The binder covers a surface of a Bacillus Knr4/Smi1-like domain-containing protein where exposed phenylalanines on strands and loops lie beside a helical stretch bearing tryptophan and acidic residues. The starting design, a 72-residue minibinder, meets it with two helices.

Target sequence: MDFYLKVKEFFAENTKENDFTGGIGEDKILKIEQNLQVTLPVSYKWFLRNYGSGGVYGIDLLGYDFGGASVVETTREYREYRELPSGLVVIEHVDFFGYCLDTNKMNSEGECPVVIWSEFGGYKELDSAHFIKFFYERLHEMKENWEEDQDWED

Starting binder sequence: NPPSLVEVEIAGYQFRARLRRRLQRRHERLVREFGADSPEAVEFKAAADRLLEEVREASRRLLEELAEERRQ

Backbone model:
Amino acid sequence: MDFYLKVKEFFAENTKENDFTGGIGEDKILKIEQNLQVTLPVSYKWFLRNYGSGGVYGIDLLGYDFGGASVVETTREYREYRELPSGLVVIEHVDFFGYCLDTNKMNSEGECPVVIWSEFGGYKELDSAHFIKFFYERLHEMKENWEEDQDWED
Amino acid sequence: NPPSLVEVEIAGYQFRARLRRRLQRRHERLVREFGADSPEAVEFKAAADRLLEEVREASRRLLEELAEERRQ
């Protein structure tokens, strides 16, 4: 399944241009990798190039926004204050945990799993070994939750 | 089998996210009916934000208590 095409189609139907801060160039992507001392997965770099940061339906992916490299700032905060292991990159902060790329588990295709790093329970693997599949599934889940809640308000 | 602390945390997040979406939709309805700067919309938004923070803090306290219990 081509999850890049699926995510692009999802955004064409469900988002506006201002839901994202805008793609960034390779020099900024390399700076992110340098500042975090990691190699980022191919699919997350694709997101940075095309969208920068943002999302829809309550998803707000970290990346590079108008204030700079939010993914670097947030990952450094997790390393300093939440004992985040080196090699994990926080791509979304949600209350008491973060969704993270585990770059210690890069595969031969240049991809790595998305995991959870929690204030209270530490590291938890998800059933997603690939950022773009994780992102597609999370977008669809949150859209379904959004539509279900419309019926509740009546 | 009791859930792990992370599973409790994820379930709590899912509940708070659902509550947030429901409050958001009601706020949007008030904005459409009365306007974004109306007392109805503004006061509801303030109350919704307070409720969300109260629930978030209650969730944190529960997780802190569970974490303490499981250390010994």
């Amino acid at each position: 399944m081509d999850f890049y095409l699926k995510v692009k189609e999802f955004f064409a139907e469900n988002t506006k241009e201002n839901d994202f801060t805008g793609g960034i160039g390779e020099d900024k992507i390399l700076k992110i990798e340098q500042n975090l001392q990691v190699t980022l997965p191919v699919s997350y770099k694709w997101f940075l190039r095309n969208y920068g940061s943002g999302g829809v339906y309550g998803i707000d992916l970290l990346g590079y926004d108008f204030g700079g490299a939010s993914v670097v700032e947030t990952t450094r905060e997790y390393r300093e204050y939440r004992e985040l292991p080196s090699g994990l990159v926080v791509i979304e902060h949600v209350d008491f945990f973060g969704y993270c790329l585990d770059t210690n588990k890069m595969n031969s295709e240049g991809e790595c799993p998305v995991v959870i790093w929690s204030e209270f329970g530490g590291y938890k693997e998800l059933d997603s070994a690939h950022f773009i599949k994780f992102f597609y599934e999370r977008l669809h889940e949150m859209k379904e939750n959004w539509e279900e809640d419309q019926d509740w308000e009546d | 089998n009791p859930p792990s602390l992370v599973e409790v945390e994820i379930a709590g997040y899912q509940f708070r996210a659902r509550l947030r979406r429901r409050l958001q939709r009601r706020h949007e309805r008030l904005v459409r009916e009365f306007g974004a700067d109306s007392p109805e919309a503004v006061e509801f938004k303030a109350a919704a934000d307070r409720l969300l923070e109260e629930v978030r803090e209650a969730s944190r306290r529960l997780l802190e208590e569970l974490a303490e219990e499981r250390r010994q």

All structures and binding effects here are model predictions, so experiments might show something different. Each variant alters the working design, the best binder so far.

## Arg26Pro and Arg29Val

In the binder's first helix, Arg26 has no lasting target contact, while Arg29 forms a salt bridge with target Glu153. What happens when they become proline and valine?

Prediction: The variant ranks far lower, and no reliable bound arrangement emerges. Proline may disrupt the helix, and valine cannot keep the salt bridge.

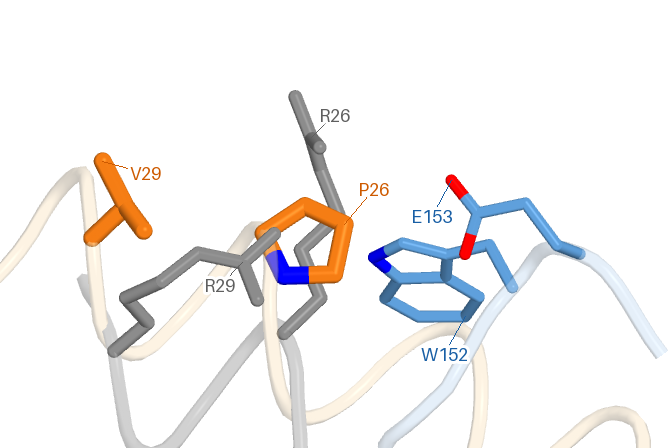
Arg29Val and Arg26Pro near target Trp152 and Glu153, with old side chains gray, new ones orange and target residues blue. Here and below, any dashes link polar atoms that lie close in one sampled model; the text follows the consensus of the predictions, so the two can differ.

## Glu9Gln and Tyr13Arg

Also in the first helix, Glu9 touches target Phe96 and Phe97, hydrogen-bonding to Ser118 and the Phe97 backbone. Binder Tyr13 rests against target Val94 and Phe97 and hydrogen-bonds to Arg138. How do glutamine and arginine compare?

Prediction: Predicted affinity falls sharply, leaving the binder's placement uncertain. Repulsion between the new arginine and target Arg138 is one possible cause.

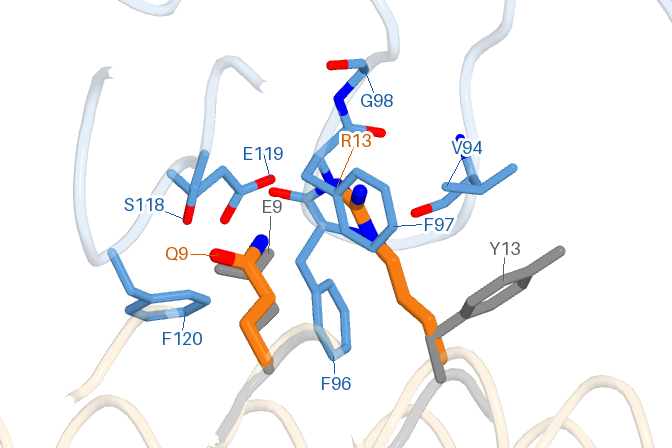
Tyr13Arg and Glu9Gln, overlaid on the earlier pose, near target Val94, Phe96, Phe97 and Ser118.

## Arg22His and Arg25His

Binder Arg22 grazes target Trp152 and Glu153. Binder Arg25 lies against target Asp149, Gln150 and Glu153 and hydrogen-bonds to the Trp146 backbone. What do two histidines do here?

Prediction: Predicted binding is probably weaker. His22 makes no steady contact, His25 touches only target Gln150, and binder Glu9 loses its backbone hydrogen bond. Shorter, mostly neutral histidines may serve this acidic patch less well.

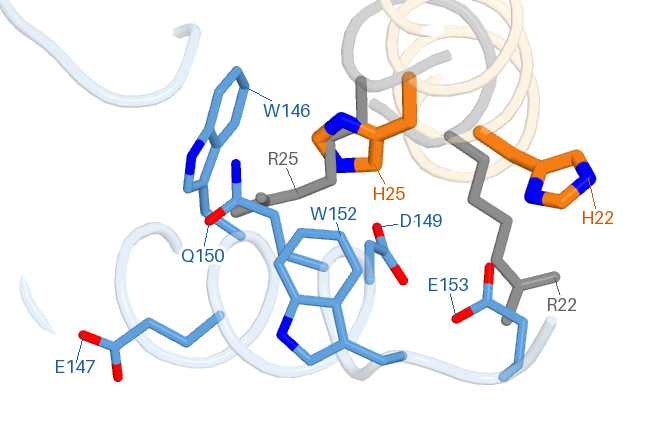
Arg25His and Arg22His near target Trp146, Asp149, Gln150 and Glu153.

## Arg25Phe and Arg26Lys

Binder Arg25 reaches target Trp146 and its polar neighbours, while binder Arg26 has no steady partner. What if they become phenylalanine and lysine?

Prediction: Predicted affinity rises, and both changes enter the working design. Phe25 nestles against target Trp146, Asp149 and Gln150, and Lys26 forms a salt bridge with target Asp154. Aromatic packing, the new charge pair or both may outweigh the lost hydrogen bonds to the target backbone at Trp146 and Phe97.

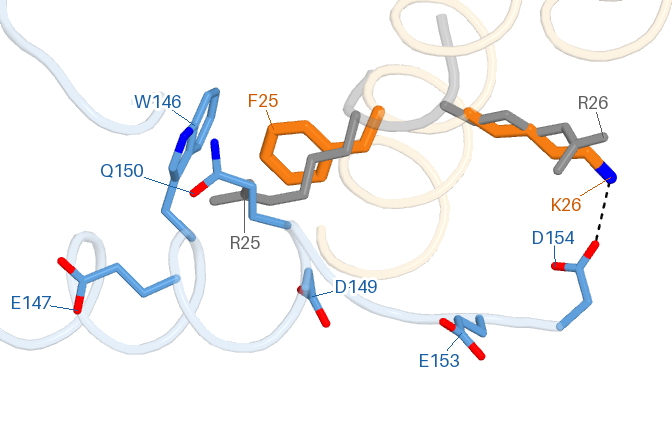
Arg25Phe and Arg26Lys near target Trp146, Asp149, Gln150 and Asp154.

## Arg29Phe and Arg60Val

Binder Arg29 now just brushes target Gln150 and Trp152. In the second helix, Arg60 leans on target Phe96 and pairs with Glu119. How do two hydrophobic replacements fare?

Prediction: They rank far below the working design, with no dependable model of the complex. Losing the salt bridge may matter, as may valine's poor fit to helices.

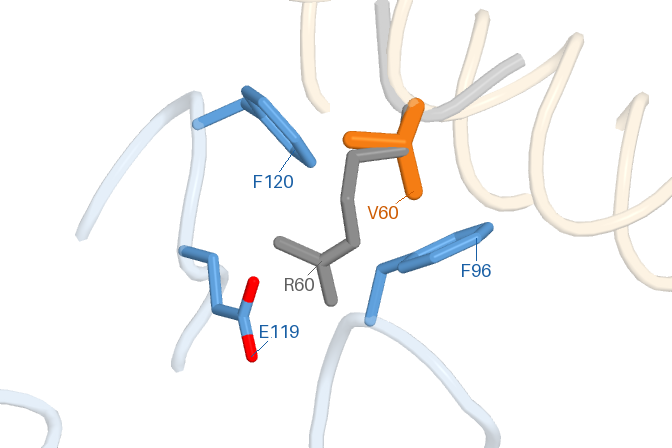
Arg60Val near target Phe96, Glu119 and Phe120.

## Leu5Val and Ile10Leu

Early in the first helix, Leu5 touches target Phe120 and Gly121, and Ile10 touches target Phe97, Ile116 and Lys124. Does reshaping these side chains matter?

Prediction: Predicted binding is weaker. Val5 keeps both partners, but Leu10 loses target Lys124, and binder Glu9 slips off target Phe96. Shape may count here as well as hydrophobicity.

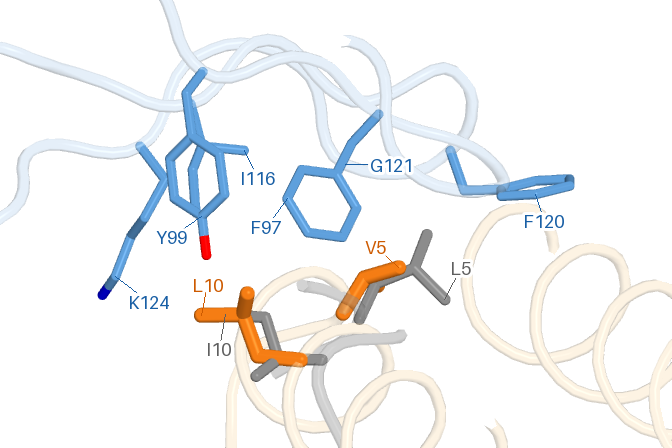
Ile10Leu and Leu5Val near target Phe97, Ile116, Phe120 and Lys124.

## Glu9Lys and Arg16Tyr

Binder Glu9 still contacts target Phe96, Phe97 and Ser118. Binder Arg16 pairs with target Asp95 and touches Phe96. What follows from lysine and tyrosine at these sites?

Prediction: Predicted affinity falls steeply, and the binder cannot be placed with confidence. Lysine may be too long for its site, and tyrosine gives up a salt bridge.

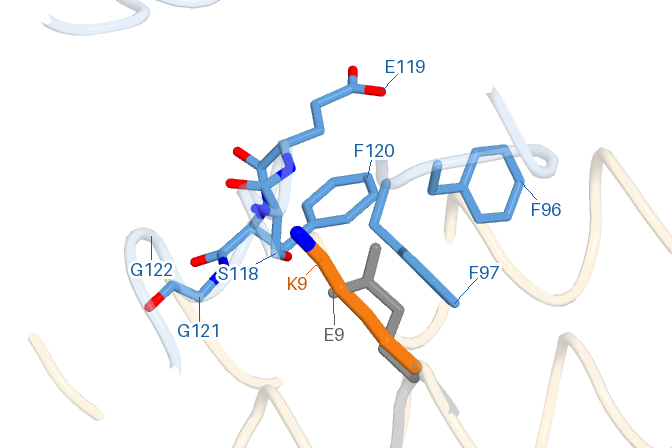
Glu9Lys, overlaid on the earlier pose, near target Phe96, Phe97 and Ser118.

## Glu9Lys and Arg60Met

Lysine again replaces binder Glu9 beside target Ser118, while methionine replaces binder Arg60 beside target Phe96 and Glu119. Where does this pair rank?

Prediction: It ranks far lower than the working design, without a trustworthy pose. The repeated result casts suspicion on Lys9, although both companion changes also remove a salt bridge.

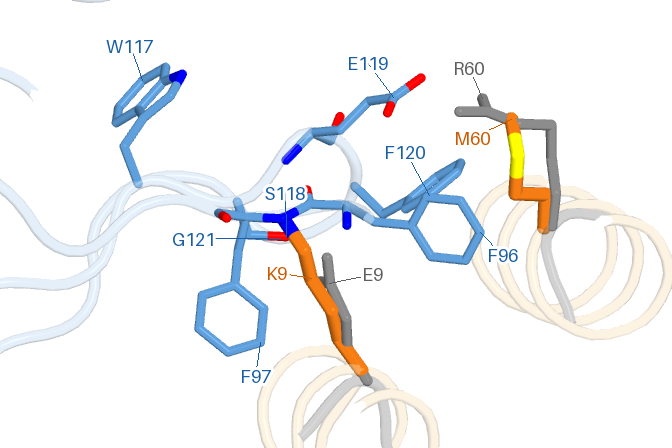
Glu9Lys and Arg60Met, overlaid on the earlier pose, near target Phe96, Ser118 and Glu119.

## Val6Gln and Tyr13Gln

Binder Val6 sits against target Gly121 and Lys124, and binder Tyr13 spans target Val94, Phe97 and Arg138. What does glutamine bring to each?

Prediction: Predicted binding is much weaker. Gln6 keeps its neighbours and adds hydrogen bonds to the target backbone at Gly121 and Tyr123. Gln13 loses the bond to target Arg138. The new bonds may not repay the cost of stripping water from polar side chains.

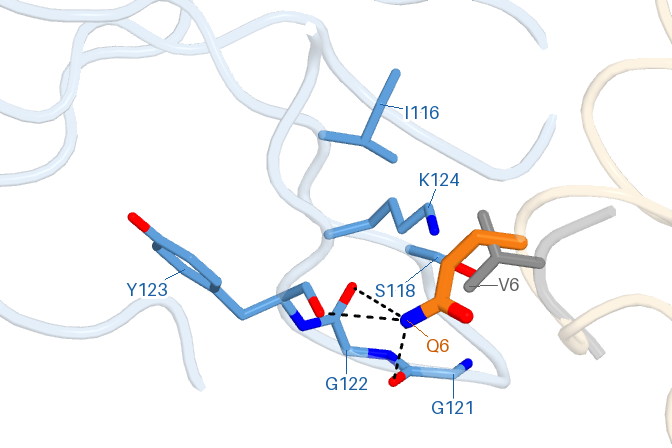
Val6Gln near target Gly121, Tyr123 and Lys124.

## Tyr13Asp and Arg56Tyr

Binder Tyr13, the hydrogen-bond partner of target Arg138, becomes aspartate. Second-helix Arg56, resting on target Phe96, becomes tyrosine. What is the net effect?

Prediction: The ranking is about level, and the working design stays. Asp13 still touches target Val94 and Phe97 but loses the hydrogen bond and nears the like-charged Asp95. Tyr56 covers target Asp95 and Phe96, so a gain there may offset a loss at position 13.

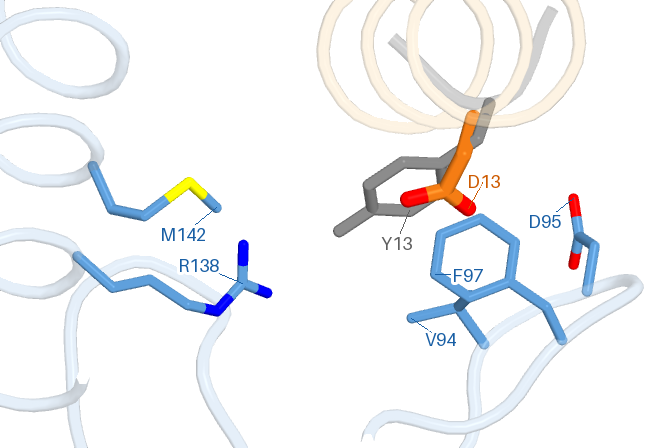
Tyr13Asp near target Val94, Asp95, Phe97 and Arg138.

## Glu9Tyr and Arg22Met

Binder Glu9 adjoins target Phe96 and Phe97, while binder Arg22 now touches target Trp152 and pairs with Asp149. How do tyrosine and methionine suit these surroundings?

Prediction: A large fall in predicted affinity comes with no reliable pose. Tyrosine may crowd its site, and methionine cannot make the salt bridge.

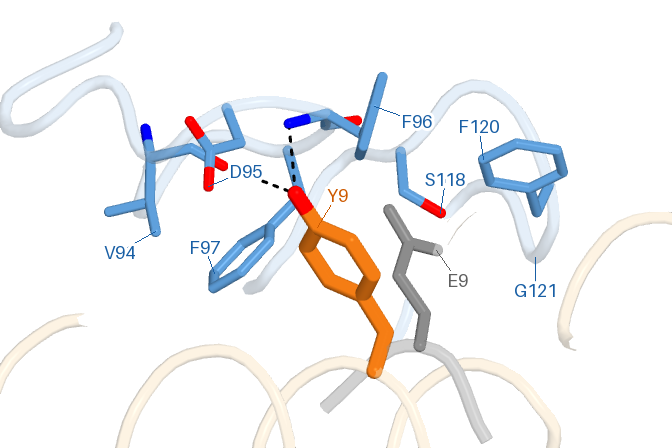
Glu9Tyr near target Phe96, Phe97 and Ser118.

## Glu9Ala and Arg56Tyr

Binder Glu9 hydrogen-bonds to target Ser118 and, like binder Arg56, touches target Phe96. What if they become alanine and tyrosine?

Prediction: Predicted binding is stronger, and both changes are carried forward. Ala9 only skims target Phe96, Phe97 and Ser118, while Tyr56 lies across target Asp95 and Phe96. Binder Ser59 gains contact with Phe96 as binder Arg60 loses it. Alanine may avoid burying a charge and tyrosine may improve packing, but neither is tested alone.

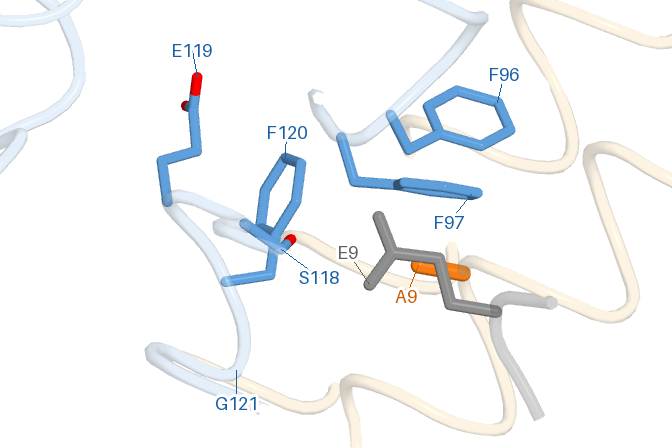
Glu9Ala near target Phe96, Phe97 and Ser118.

## Val6Glu and Ala67Val

Binder Val6 contacts target Gly121 and Lys124, and Ala67, late in the second helix, hardly reaches target Phe120. What do an acid and a larger hydrophobic group do?

Prediction: The variant ranks far lower, with its binding geometry unresolved. Despite the nearby target lysine, position 6 may prefer a nonpolar residue, as the glutamine variant also suggests.

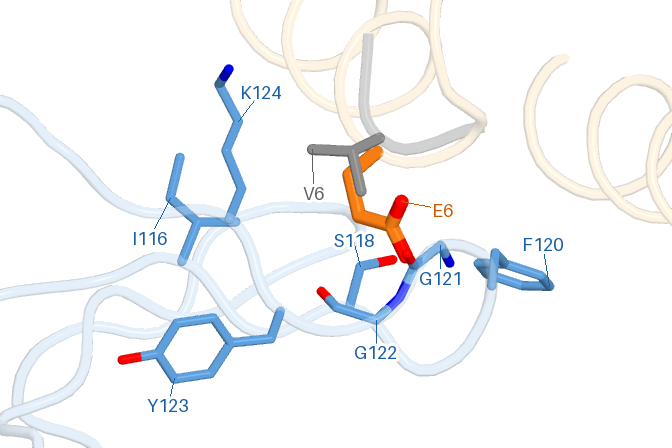
Val6Glu, overlaid on the earlier pose, near target Gly121 and Lys124.

## Phe25Thr and Arg60Met

Binder Phe25 meets target Trp146, Asp149 and Gln150. Binder Arg60 pairs with target Glu119 and touches Phe120, but sits near the positive Arg82. How do threonine and methionine shift the balance?

Prediction: Predicted affinity falls. Thr25 hydrogen-bonds to target Gln150, and Met60 settles against target Phe96 and Phe120. These contacts apparently do not replace the lost aromatic packing and salt bridge.

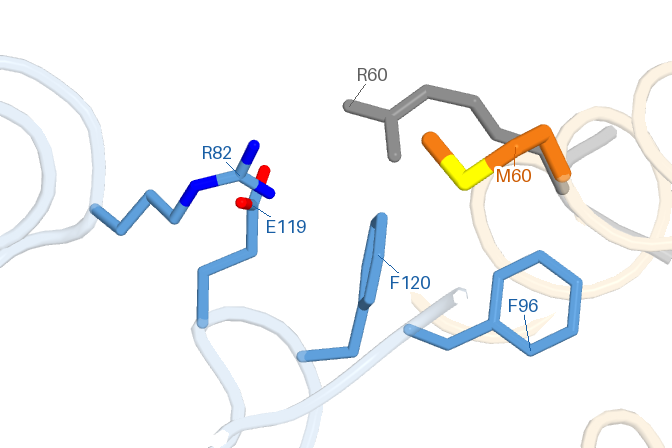
Arg60Met near target Arg82, Phe96, Glu119 and Phe120.

## Leu5Asp and Lys26Arg

Binder Leu5 rests on target Phe120 and Gly121, and binder Lys26 pairs with target Asp154. What comes of substituting aspartate and arginine?

Prediction: Predicted binding is far weaker, and no convincing complex emerges. Since arginine preserves the positive charge, an aspartate against the target's phenylalanine is the likelier cause.

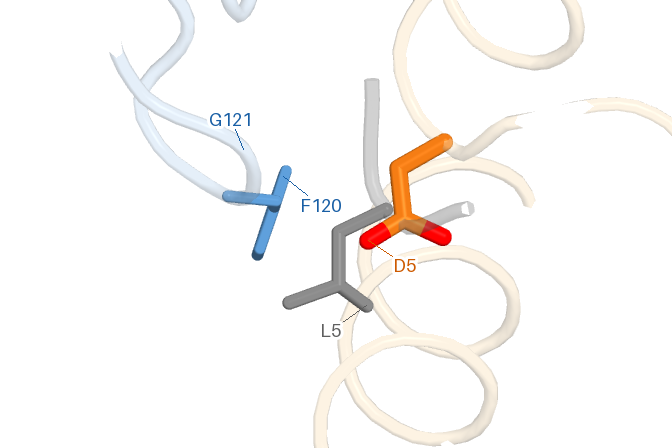
Leu5Asp near target Phe120 and Gly121.

## Leu5Ser and Arg21Trp

Binder Leu5, beside target Phe120, becomes serine. Binder Arg21, which touches target Asn145 and Trp146 and pairs with Asp149, becomes tryptophan. How does this combination compare?

Prediction: Predicted affinity is essentially unchanged, and neither change is kept. Ser5 just grazes target Gly121, while Trp21 contacts target Tyr57, Trp146 and Asp149. Binder Arg18 gains a salt bridge to target Glu148, so gains and losses may cancel.

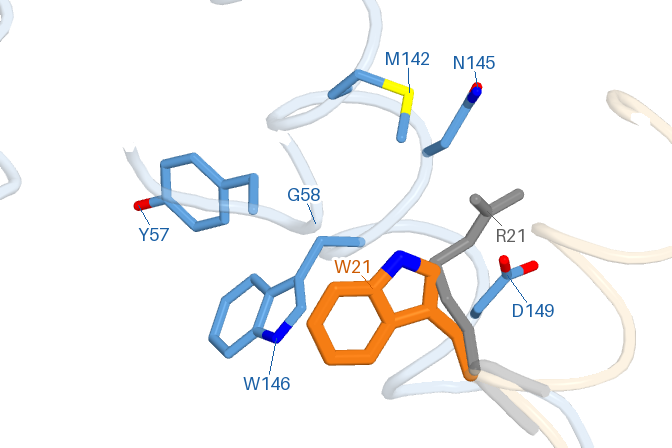
Arg21Trp near target Tyr57, Asn145, Trp146 and Asp149.

## What this target wants from a binder

The best design carries Glu9Ala, Arg25Phe, Arg26Lys and Arg56Tyr, and ranks far higher than the start.

Final binder sequence: NPPSLVEVAIAGYQFRARLRRRLQFKHERLVREFGADSPEAVEFKAAADRLLEEVYEASRRLLEELAEERRQ

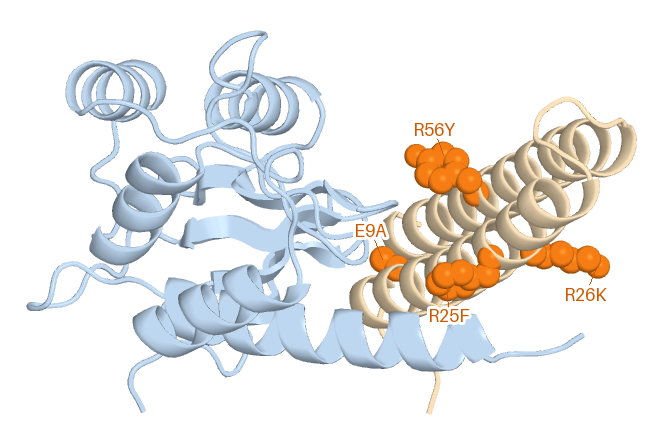
The final complex, with the target pale blue, the binder pale orange and side chains that differ from the start as orange spheres.

The predictions favor mostly nonpolar cover around target Phe96, Phe97 and Phe120, supplied by binder Leu5, Val6, Ile10, Tyr13, Tyr56 and Leu63, with a small alanine at position 9. They also favor phenylalanine at binder position 25, against target Trp146.

Around this packing, they favor positive side chains facing the target's acids: binder Arg16 and Arg20 at Asp95, Arg21 and Arg22 at Asp149, Lys26 at Asp154, and Arg60 at Glu119.

They disfavor variants with long or bulky replacements at binder position 9, polar residues at 6, an acid at 5, proline at 26 or an uncharged residue at 60. Positions 5 and 13 can change without a net predicted loss in some combinations. Because every variant pairs two changes, each preference for a single position remains an inference.